Redesigning a nanobody against the DUF7660 domain-containing protein: a residue-by-residue review

The target is a bacterial DUF7660 domain-containing protein, and the chain modelled was: MEDIHSRSEFVRFLENFRAEFQSSDFENTTLENFLEAMQFWIEDMDGYYQNMGKPECLGEETLTWQMLVDILEAARIYE
The binder is a nanobody, numbered here sequentially along its chain rather than by an antibody scheme, and it started as: EVQLVESGGGLVQAGGSLRLSCVASGITRGLYFAAWYRQPPGNERDWVATILVRTIHYADSVKGRFTVSRDNAKNTLYLQMNSLEPEDTATYYCWDFRRNIWGQGTLVTVSS

A model of the two together, with the target as the first chain:
């Protein structure tokens, strides 16, 4: 999947994400579990971006459309 | 308790292909947070590719030639390497970055 750079690309991502909600790849299916996984990923994610050589994704004030995608995808499974 | 074992390395001529495997044991949810790194002889480890659930990113030097895939039933991450060049010669490592566990590596040698 190519990186997402715009609002319209992200909206399309969300349409697909919602359509796949019942797939076997969703481990965190309650709102509370999903939010908890989201929180844990966000606490850890600087390590991910640093190791990928993406320092532009580091810092408390940075949030790109692709980072939102990464958060939602991780929240499906992260524990 | 979690272990990663890479395999599939070997000697190949330039222009050739290899498929590397990284088999995980002791995991319950699969290899969703993983990466491939490589270490050329006498150099530091370089990032090759990362998989975050379904999002896959590649280093520019391998885009279009390397492909990552995952088989959750086998707890295995694959790196398909095509159009190999001598510069791809390295020990290739699998990394589970959620658990911070590395495999032992598999050597790939690309001859000119």
């Amino acid at each position: 999947m190519e990186d997402i750079h715009s609002r319209s690309e992200f909206v399309r991502f969300l349409e697909n994400f919602r359509a796949e909600f019942q797939s076997s790849d969703f481990e965190n299916t309650t709102l509370e579990n999903f939010l908890e996984a989201m929180q844990f990923w966000i606490e850890d994610m600087d390590g991910y971006y640093q190791n990928m050589g993406k320092p532009e994704c580091l810092g408390e004030e940075t949030l790109t459309w692709q980072m939102l995608v990464d958060i939602l995808e991780a929240a499906r499974i992260y524990e | 308790e979690v272990q990663l074992v890479e395999s599939g390395g070997g000697l190949v001529q330039a222009g050739g292909s290899l498929r590397l495997s990284c088999v995980a044991s002791g995991i319950t949810r699969g290899l969703y947070f993983a990466a491939w790194y490589r270490q050329p002889p006498g150099n530091e480890r370089d990032w090759v590719a990362t998989i975050l659930v379904r999002t896959i990113h590649y280093a520019d030097s391998v885009k279009g030639r390397f492909t990552v895939s995952r088989d959750n039933a086998k707890n295995t991450l694959y790196l398909q390497m095509n159009s190999l060049e001598p510069e791809d010669t390295a020990t290739y490592y699998c990394w589970d970055f959620r658990r911070n566990i590395w495999g032992q590596g598999t050597l790939v040698t690309v001859s000119s």
Every structure and every outcome below was computed with a model that scores interfaces; nothing was measured in the laboratory.

The first variant carried p.Phe33Glu, in the binder's CDR1, and was predicted to be damaging. In the starting design, Phe33 lay against the target's Trp41, Ala74 and Tyr78, a largely nonpolar patch. The model could not place Glu33 with confidence, so its new contacts are unknown. A likely reason for the loss is that a charged side chain is poorly suited to a surface that had been receiving an aromatic ring. The starting design stayed the best design so far.

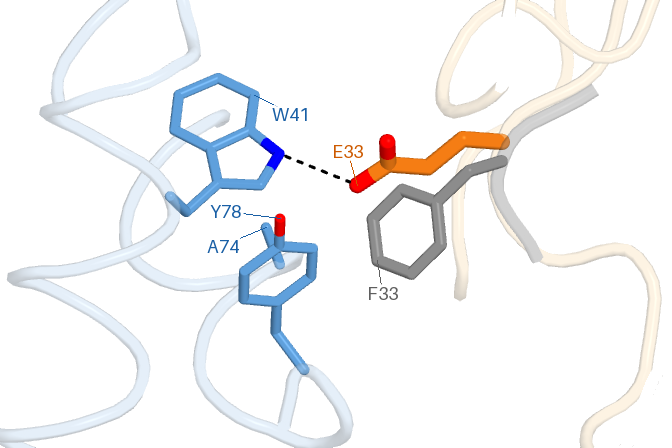
Close-up of p.Phe33Glu with the target's Trp41, Ala74 and Tyr78; the old side chain is gray, the new one orange and the target's residues blue. The close-ups each come from a single predicted structure, whose polar contacts are dashed; a bond that most other predictions lack is treated as absent in the text.

The mutation p.Tyr32Lys, one position earlier in CDR1, was predicted to be beneficial. Tyr32 had only packed against the target's Ile77. Lys32 instead formed a salt bridge with the target's Glu27 and a hydrogen bond to the backbone of Ser24. The gain probably reflects a positive charge meeting an acidic stretch of the target. Nearby contacts also rearranged: Phe33 exchanged Ala74 and Tyr78 for Tyr48. This variant became the best design so far, and Lys32 was carried forward.

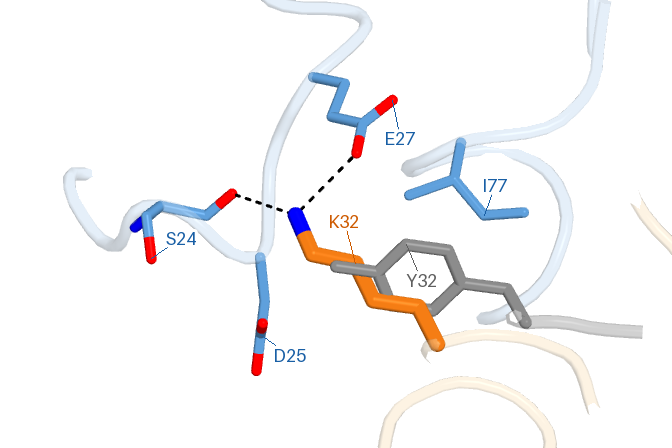
Close-up of p.Tyr32Lys with the target's Ser24, Asp25, Glu27 and Ile77.

A variant combining p.Leu52His + p.Arg54Glu, both in CDR2, was predicted to be strongly deleterious. Leu52 had packed among the target's Trp41, Asp70, Glu73 and Ala74, while Arg54 had formed salt bridges with Glu20 and Asp25. Neither replacement could be placed confidently. Glu54 would bring negative charge towards acidic residues that Arg54 had been pairing with, which may have contributed, but the two mutations were not separated here. The best design so far was unchanged.

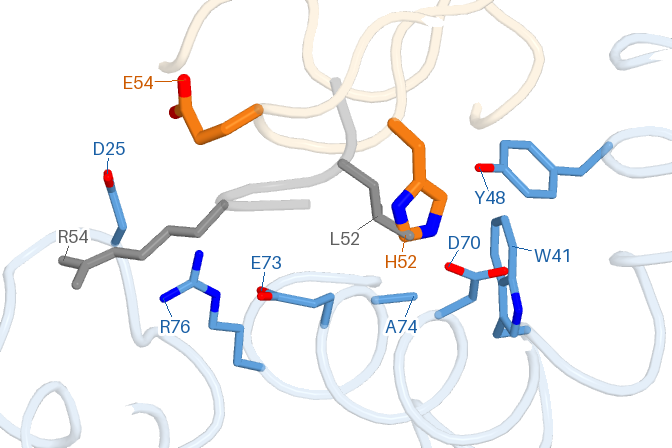
Close-up of p.Leu52His + p.Arg54Glu with the target's Asp25, Trp41, Tyr48, Asp70, Glu73, Ala74 and Arg76.

In CDR2, p.Val53Gln was predicted to be strongly damaging. Val53 was a small, nonpolar side chain in contact with four target residues: Asp25, Glu73, Arg76 and Ile77. No reliable placement was obtained for Gln53, so what it touches cannot be said. One plausible explanation is that the longer side chain does not fit where valine did. Val53 was kept.

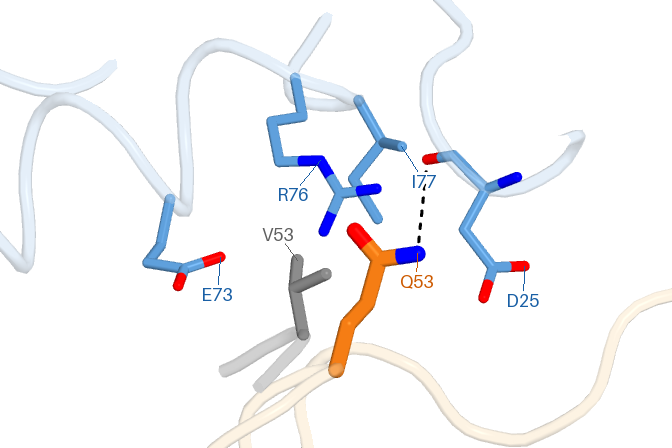
Close-up of p.Val53Gln with the target's Asp25, Glu73, Arg76 and Ile77.

The single mutation p.Leu52Phe was predicted to be deleterious. It kept a nonpolar side chain at a CDR2 position that packed on the target's Trp41, Asp70, Glu73 and Ala74, but made it bulkier and aromatic. The modelled position of Phe52 was too uncertain to interpret. Since hydrophobic character was retained, the size or shape of the ring is the likelier problem. Leu52 remained in the best design so far.

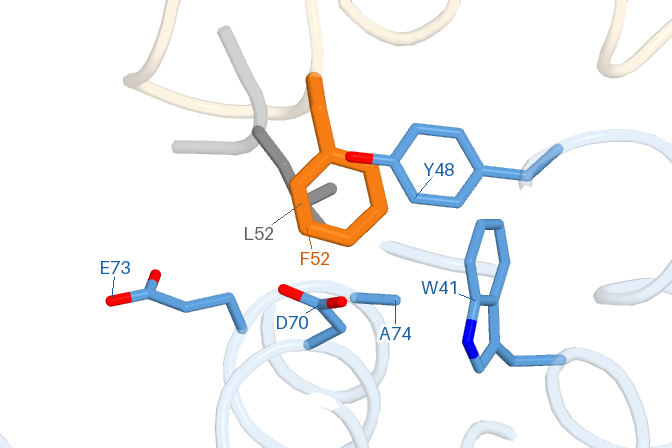
Close-up of p.Leu52Phe with the target's Trp41, Tyr48, Asp70, Glu73 and Ala74.

The variant p.Phe33Leu + p.Phe97Glu changed CDR1 and CDR3 together and was predicted to be strongly advantageous. Phe33 had packed on the target's Trp41 and Tyr48; Leu33 kept only Tyr48. Phe97 had made little more than a glancing contact with Asn51, whereas Glu97 hydrogen-bonded to it. A polar side chain facing a polar asparagine is a reasonable explanation for part of the gain, though the pair does not show how much each mutation contributed. Thr55 lost its hydrogen bonds to the target's Glu73, so the improvement came despite a local cost. Both mutations were carried forward in the new best design so far.

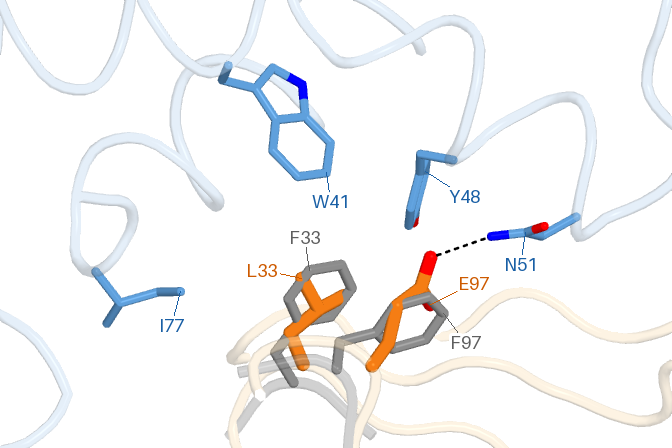
Close-up of p.Phe33Leu + p.Phe97Glu with the target's Trp41, Tyr48, Asn51 and Ile77.

Two CDR2 mutations, p.Thr50Ala + p.Leu52Met, gave a variant predicted to be strongly damaging. Thr50 had packed on the target's Tyr48 and Met52, and Leu52 on Trp41, Asp70, Glu73 and Ala74. The model offered no dependable position for either new side chain. Alanine is smaller than threonine and may have given up some packing, but the result cannot be assigned to one mutation. Thr50 and Leu52 were both retained.

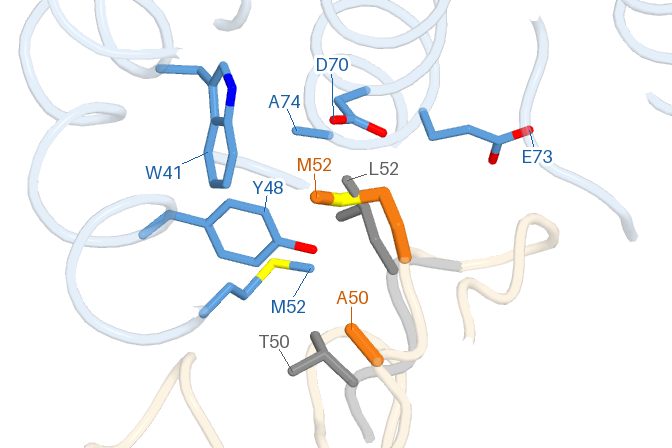
Close-up of p.Thr50Ala + p.Leu52Met with the target's Trp41, Tyr48, Met52, Asp70, Glu73 and Ala74.

On its own, p.Leu52Thr was predicted to be strongly deleterious. The leucine had rested against the target's Trp41 and Ala74 as well as Asp70 and Glu73. Threonine is shorter and more polar, so it probably fills this site less well, although its contacts could not be modelled with confidence. The best design so far kept Leu52.

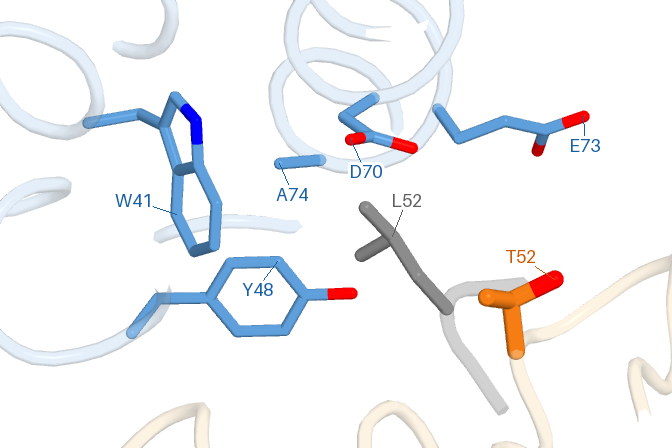
Close-up of p.Leu52Thr with the target's Trp41, Tyr48, Asp70, Glu73 and Ala74.

The neighbouring mutations p.Val53Tyr + p.Arg54Phe, in CDR2, were together predicted to be strongly damaging. Tyr53 kept all of valine's packing partners and added hydrogen bonds to the target's Arg76 and the backbone of Asp25. Phe54, however, kept only the packing on Glu20 and lost Arg54's salt bridges with Glu20 and Asp25. The binder's Lys32 and Arg70 also lost their salt bridges with Asp25. Losing these charge pairs may explain part of the penalty, but the combination leaves the responsibility unresolved. Neither mutation was carried forward.

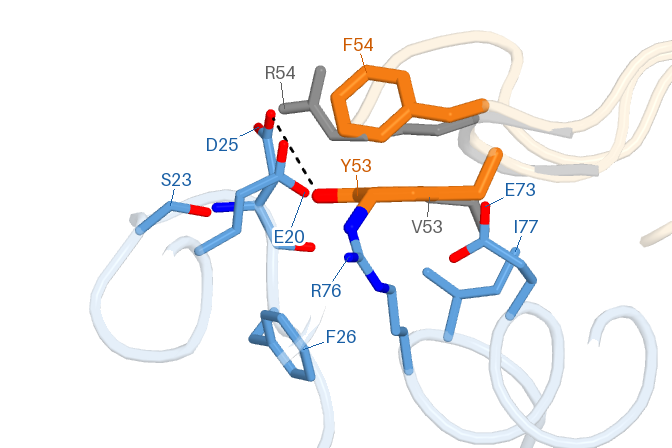
Close-up of p.Val53Tyr + p.Arg54Phe with the target's Glu20, Ser23, Asp25, Phe26, Glu73, Arg76 and Ile77.

The mutation p.Arg54Gly, at the same CDR2 site, was predicted to be advantageous. It removed salt bridges with the target's Glu20 and Asp25, but also took a positive charge away from the target's Arg76. Gly54 formed a hydrogen bond to Glu73 through its own backbone, and Thr55 regained a hydrogen bond to Glu73. Relief of the repulsion with Arg76 may have helped outweigh the lost salt bridges. Gly54 entered the best design so far.

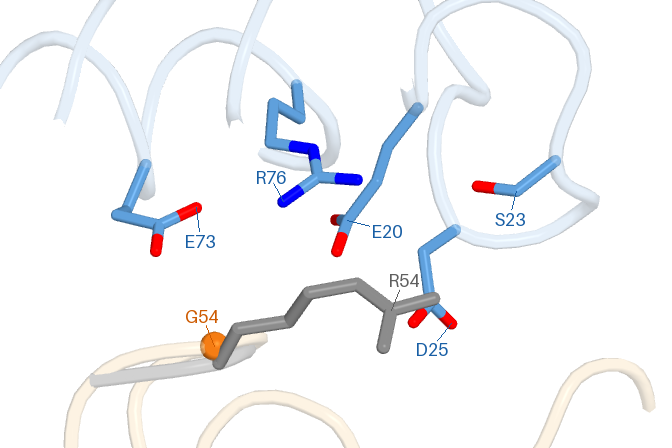
Close-up of p.Arg54Gly with the target's Glu20, Ser23, Asp25, Glu73 and Arg76.

In CDR2, p.Thr55Asp was predicted to be strongly deleterious. Thr55 had been hydrogen-bonded to the target's Glu73. Asp55 could not be positioned confidently, but it would put a negative charge where the neighbouring partner is already acidic, and repulsion is the likely reason for the loss. Thr55 stayed.

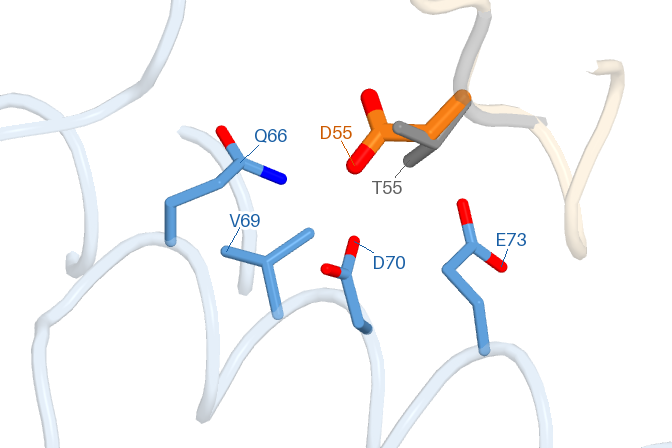
Close-up of p.Thr55Asp, laid onto the earlier design's pose, with the target's Gln66, Val69, Asp70 and Glu73.

The CDR2 mutation p.Leu52Arg was predicted to be strongly damaging. Two of leucine's target neighbours, Asp70 and Glu73, are acidic, so a positive charge might look attractive. Trp41 and Ala74 share the same site, however, and the long, charged side chain probably suits the whole pocket poorly. Its actual contacts remained unclear in the model. Leu52 was kept in the best design so far.

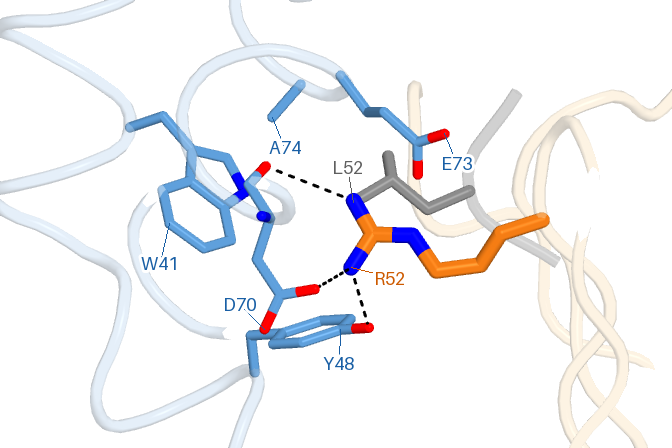
Close-up of p.Leu52Arg with the target's Trp41, Tyr48, Asp70, Glu73 and Ala74.

For p.Val53Lys, also in CDR2, the prediction was strongly deleterious. Val53 had packed against the target's Asp25, Glu73, Arg76 and Ile77. Lysine could in principle be drawn to the two acids, but it is much longer than valine and would bring positive charge near Arg76. Its size is the simplest tentative explanation, as no trustworthy pose showed where it went. The best design so far retained Val53.

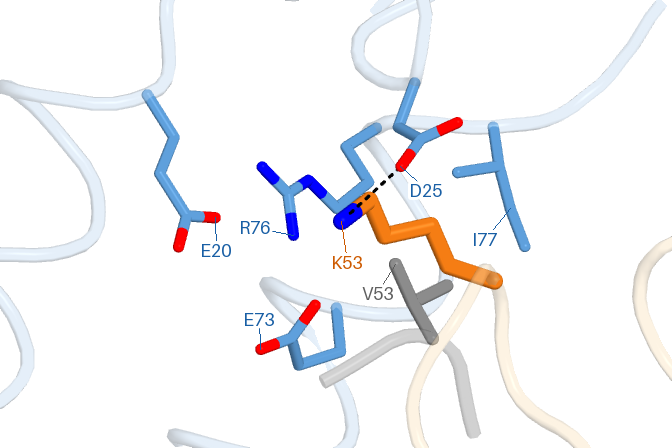
Close-up of p.Val53Lys with the target's Glu20, Asp25, Glu73, Arg76 and Ile77.

In CDR3, p.Glu97Leu was predicted to be damaging. Glu97 had been hydrogen-bonded to the target's Asn51; Leu97 packed on Tyr48 instead. Leu33 then lost its packing on Tyr48, and Thr50 lost its contact with Met52. The new hydrophobic contact apparently did not repay the lost hydrogen bond and displaced packing. Glu97 remained in the best design so far.

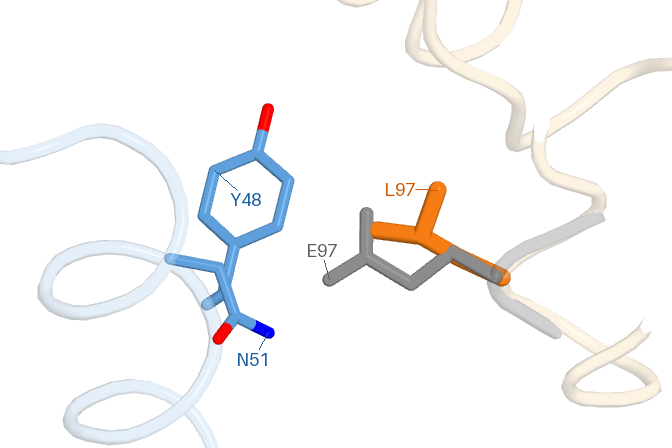
Close-up of p.Glu97Leu with the target's Tyr48 and Asn51.

The variant p.Val53Trp + p.Arg98Phe, spanning CDR2 and CDR3, was predicted to be strongly deleterious. Val53 had its four-residue packing site, while Arg98 made a salt bridge with the target's Glu27, packed on Ile77 and hydrogen-bonded to the backbone of Ile77. Neither aromatic replacement received a reliable placement. Phenylalanine cannot replace arginine's charge, which may matter here, but the individual effects were not isolated. Both original residues were kept.

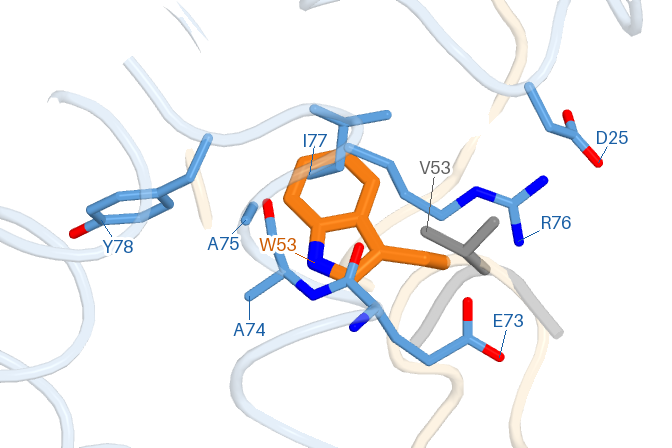
Close-up of p.Val53Trp, laid onto the earlier design's pose, with the target's Asp25, Glu73, Ala74, Ala75, Arg76, Ile77 and Tyr78.

At the CDR2 position now held by glycine, p.Gly54Gln was predicted to be neutral. Gln54 preserved the backbone hydrogen bond to the target's Glu73 and added a side-chain hydrogen bond to Glu20. That extra contact brought no clear predicted benefit, and the contacts alone do not show what offset it. With no improvement to carry forward, the best design so far kept Gly54.

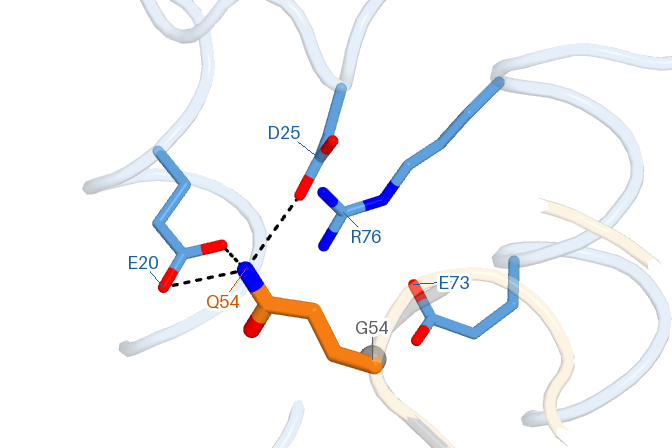
Close-up of p.Gly54Gln with the target's Glu20, Asp25, Glu73 and Arg76.

The mutation p.Leu52Gly was predicted to be strongly damaging. It removed the entire side chain that had packed on the target's Trp41, Asp70, Glu73 and Ala74. Although the variant's pose was uncertain, the loss of that packing is a likely cause, because glycine has no side chain to replace it. Leu52 was retained.

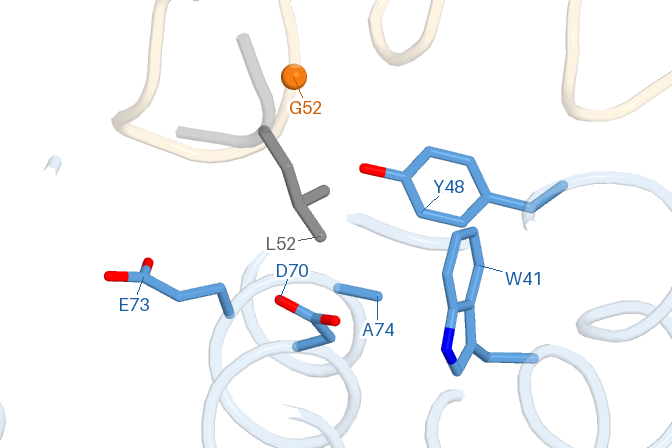
Close-up of p.Leu52Gly with the target's Trp41, Tyr48, Asp70, Glu73 and Ala74.

Tested alone, p.Val53Tyr was predicted to be strongly deleterious. Tyr53 still packed on the target's Asp25, Glu73, Arg76 and Ile77, and gained a hydrogen bond to Arg76. Yet Lys32 and Arg70 lost their salt bridges with Asp25. The larger ring may disturb this surrounding network, showing that more contacts at one residue need not mean a better predicted interface. The best design so far kept Val53.

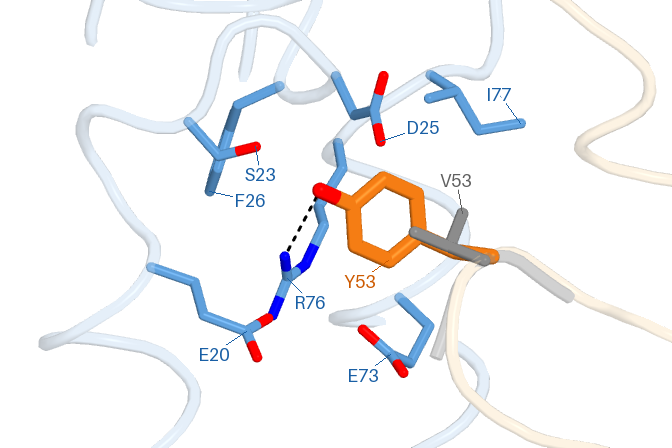
Close-up of p.Val53Tyr with the target's Glu20, Ser23, Asp25, Phe26, Glu73, Arg76 and Ile77.

The variant p.Leu52Phe + p.Arg98Asn was predicted to be strongly damaging. Phe52 kept leucine's contacts and added Tyr48. Asn98 packed on the target's Tyr78 and Glu79 and hydrogen-bonded to the backbones of Ile77 and Glu79, but lost Arg98's salt bridge with Glu27. The binder also shifted on the target. Loss of the charge pair may have contributed, though the two mutations cannot be separated. Neither was carried forward.

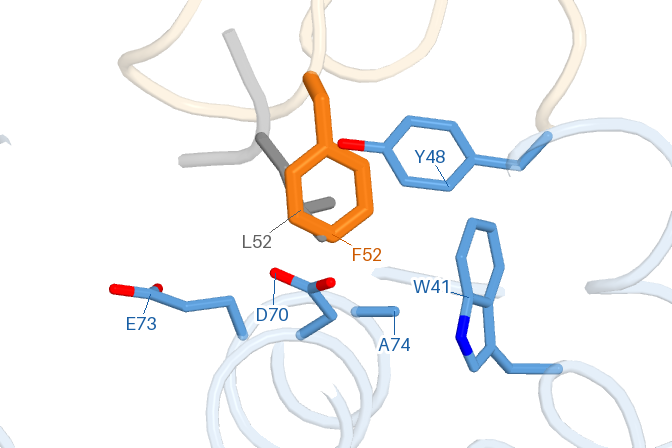
Close-up of p.Leu52Phe with the target's Trp41, Tyr48, Asp70, Glu73 and Ala74.

The overall best design therefore combined p.Tyr32Lys, p.Phe33Leu, p.Arg54Gly and p.Phe97Glu. It was predicted to be strongly advantageous over the starting design, with moderate confidence in its modelled interface. Its sequence is: EVQLVESGGGLVQAGGSLRLSCVASGITRGLKLAAWYRQPPGNERDWVATILVGTIHYADSVKGRFTVSRDNAKNTLYLQMNSLEPEDTATYYCWDERRNIWGQGTLVTVSS

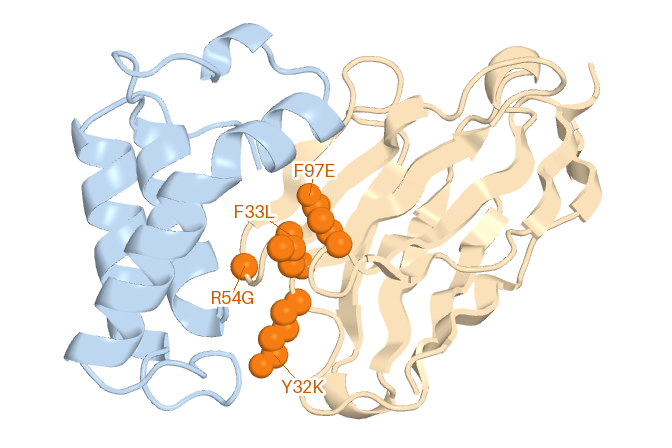
The whole final complex, with the target in pale blue, the binder in pale orange and the side chains that differ from the start shown as orange spheres.

The predictions favor a binder that matches this target's mixed surface closely. At position 52, they favor leucine against Trp41, Asp70, Glu73 and Ala74: smaller, bulkier aromatic and charged replacements all fared worse, while methionine was tried only alongside another mutation. At position 53, they favor compact valine; every larger replacement lost ground, even when tyrosine kept the packing.

Around the target's Ser24, Asp25 and Glu27, the predictions favor a positive side chain at position 32. Arg98 also pairs with Glu27, but its importance is less certain because it was changed only in combinations. At position 54, glycine was favored over arginine and glutamine was equally acceptable; phenylalanine and glutamate failed only in pairs. Thr55 suits Glu73, where adding another acid is best avoided. Near Asn51, Glu97 is favored over leucine, while its advantage over the original phenylalanine was not isolated from the change at position 33. There, leucine belongs to the best design and glutamate was unfavorable in the original context. The broader lesson is to preserve close packing at positions 52 and 53, place charge opposite its complement, and avoid assuming that an extra contact will improve predicted binding.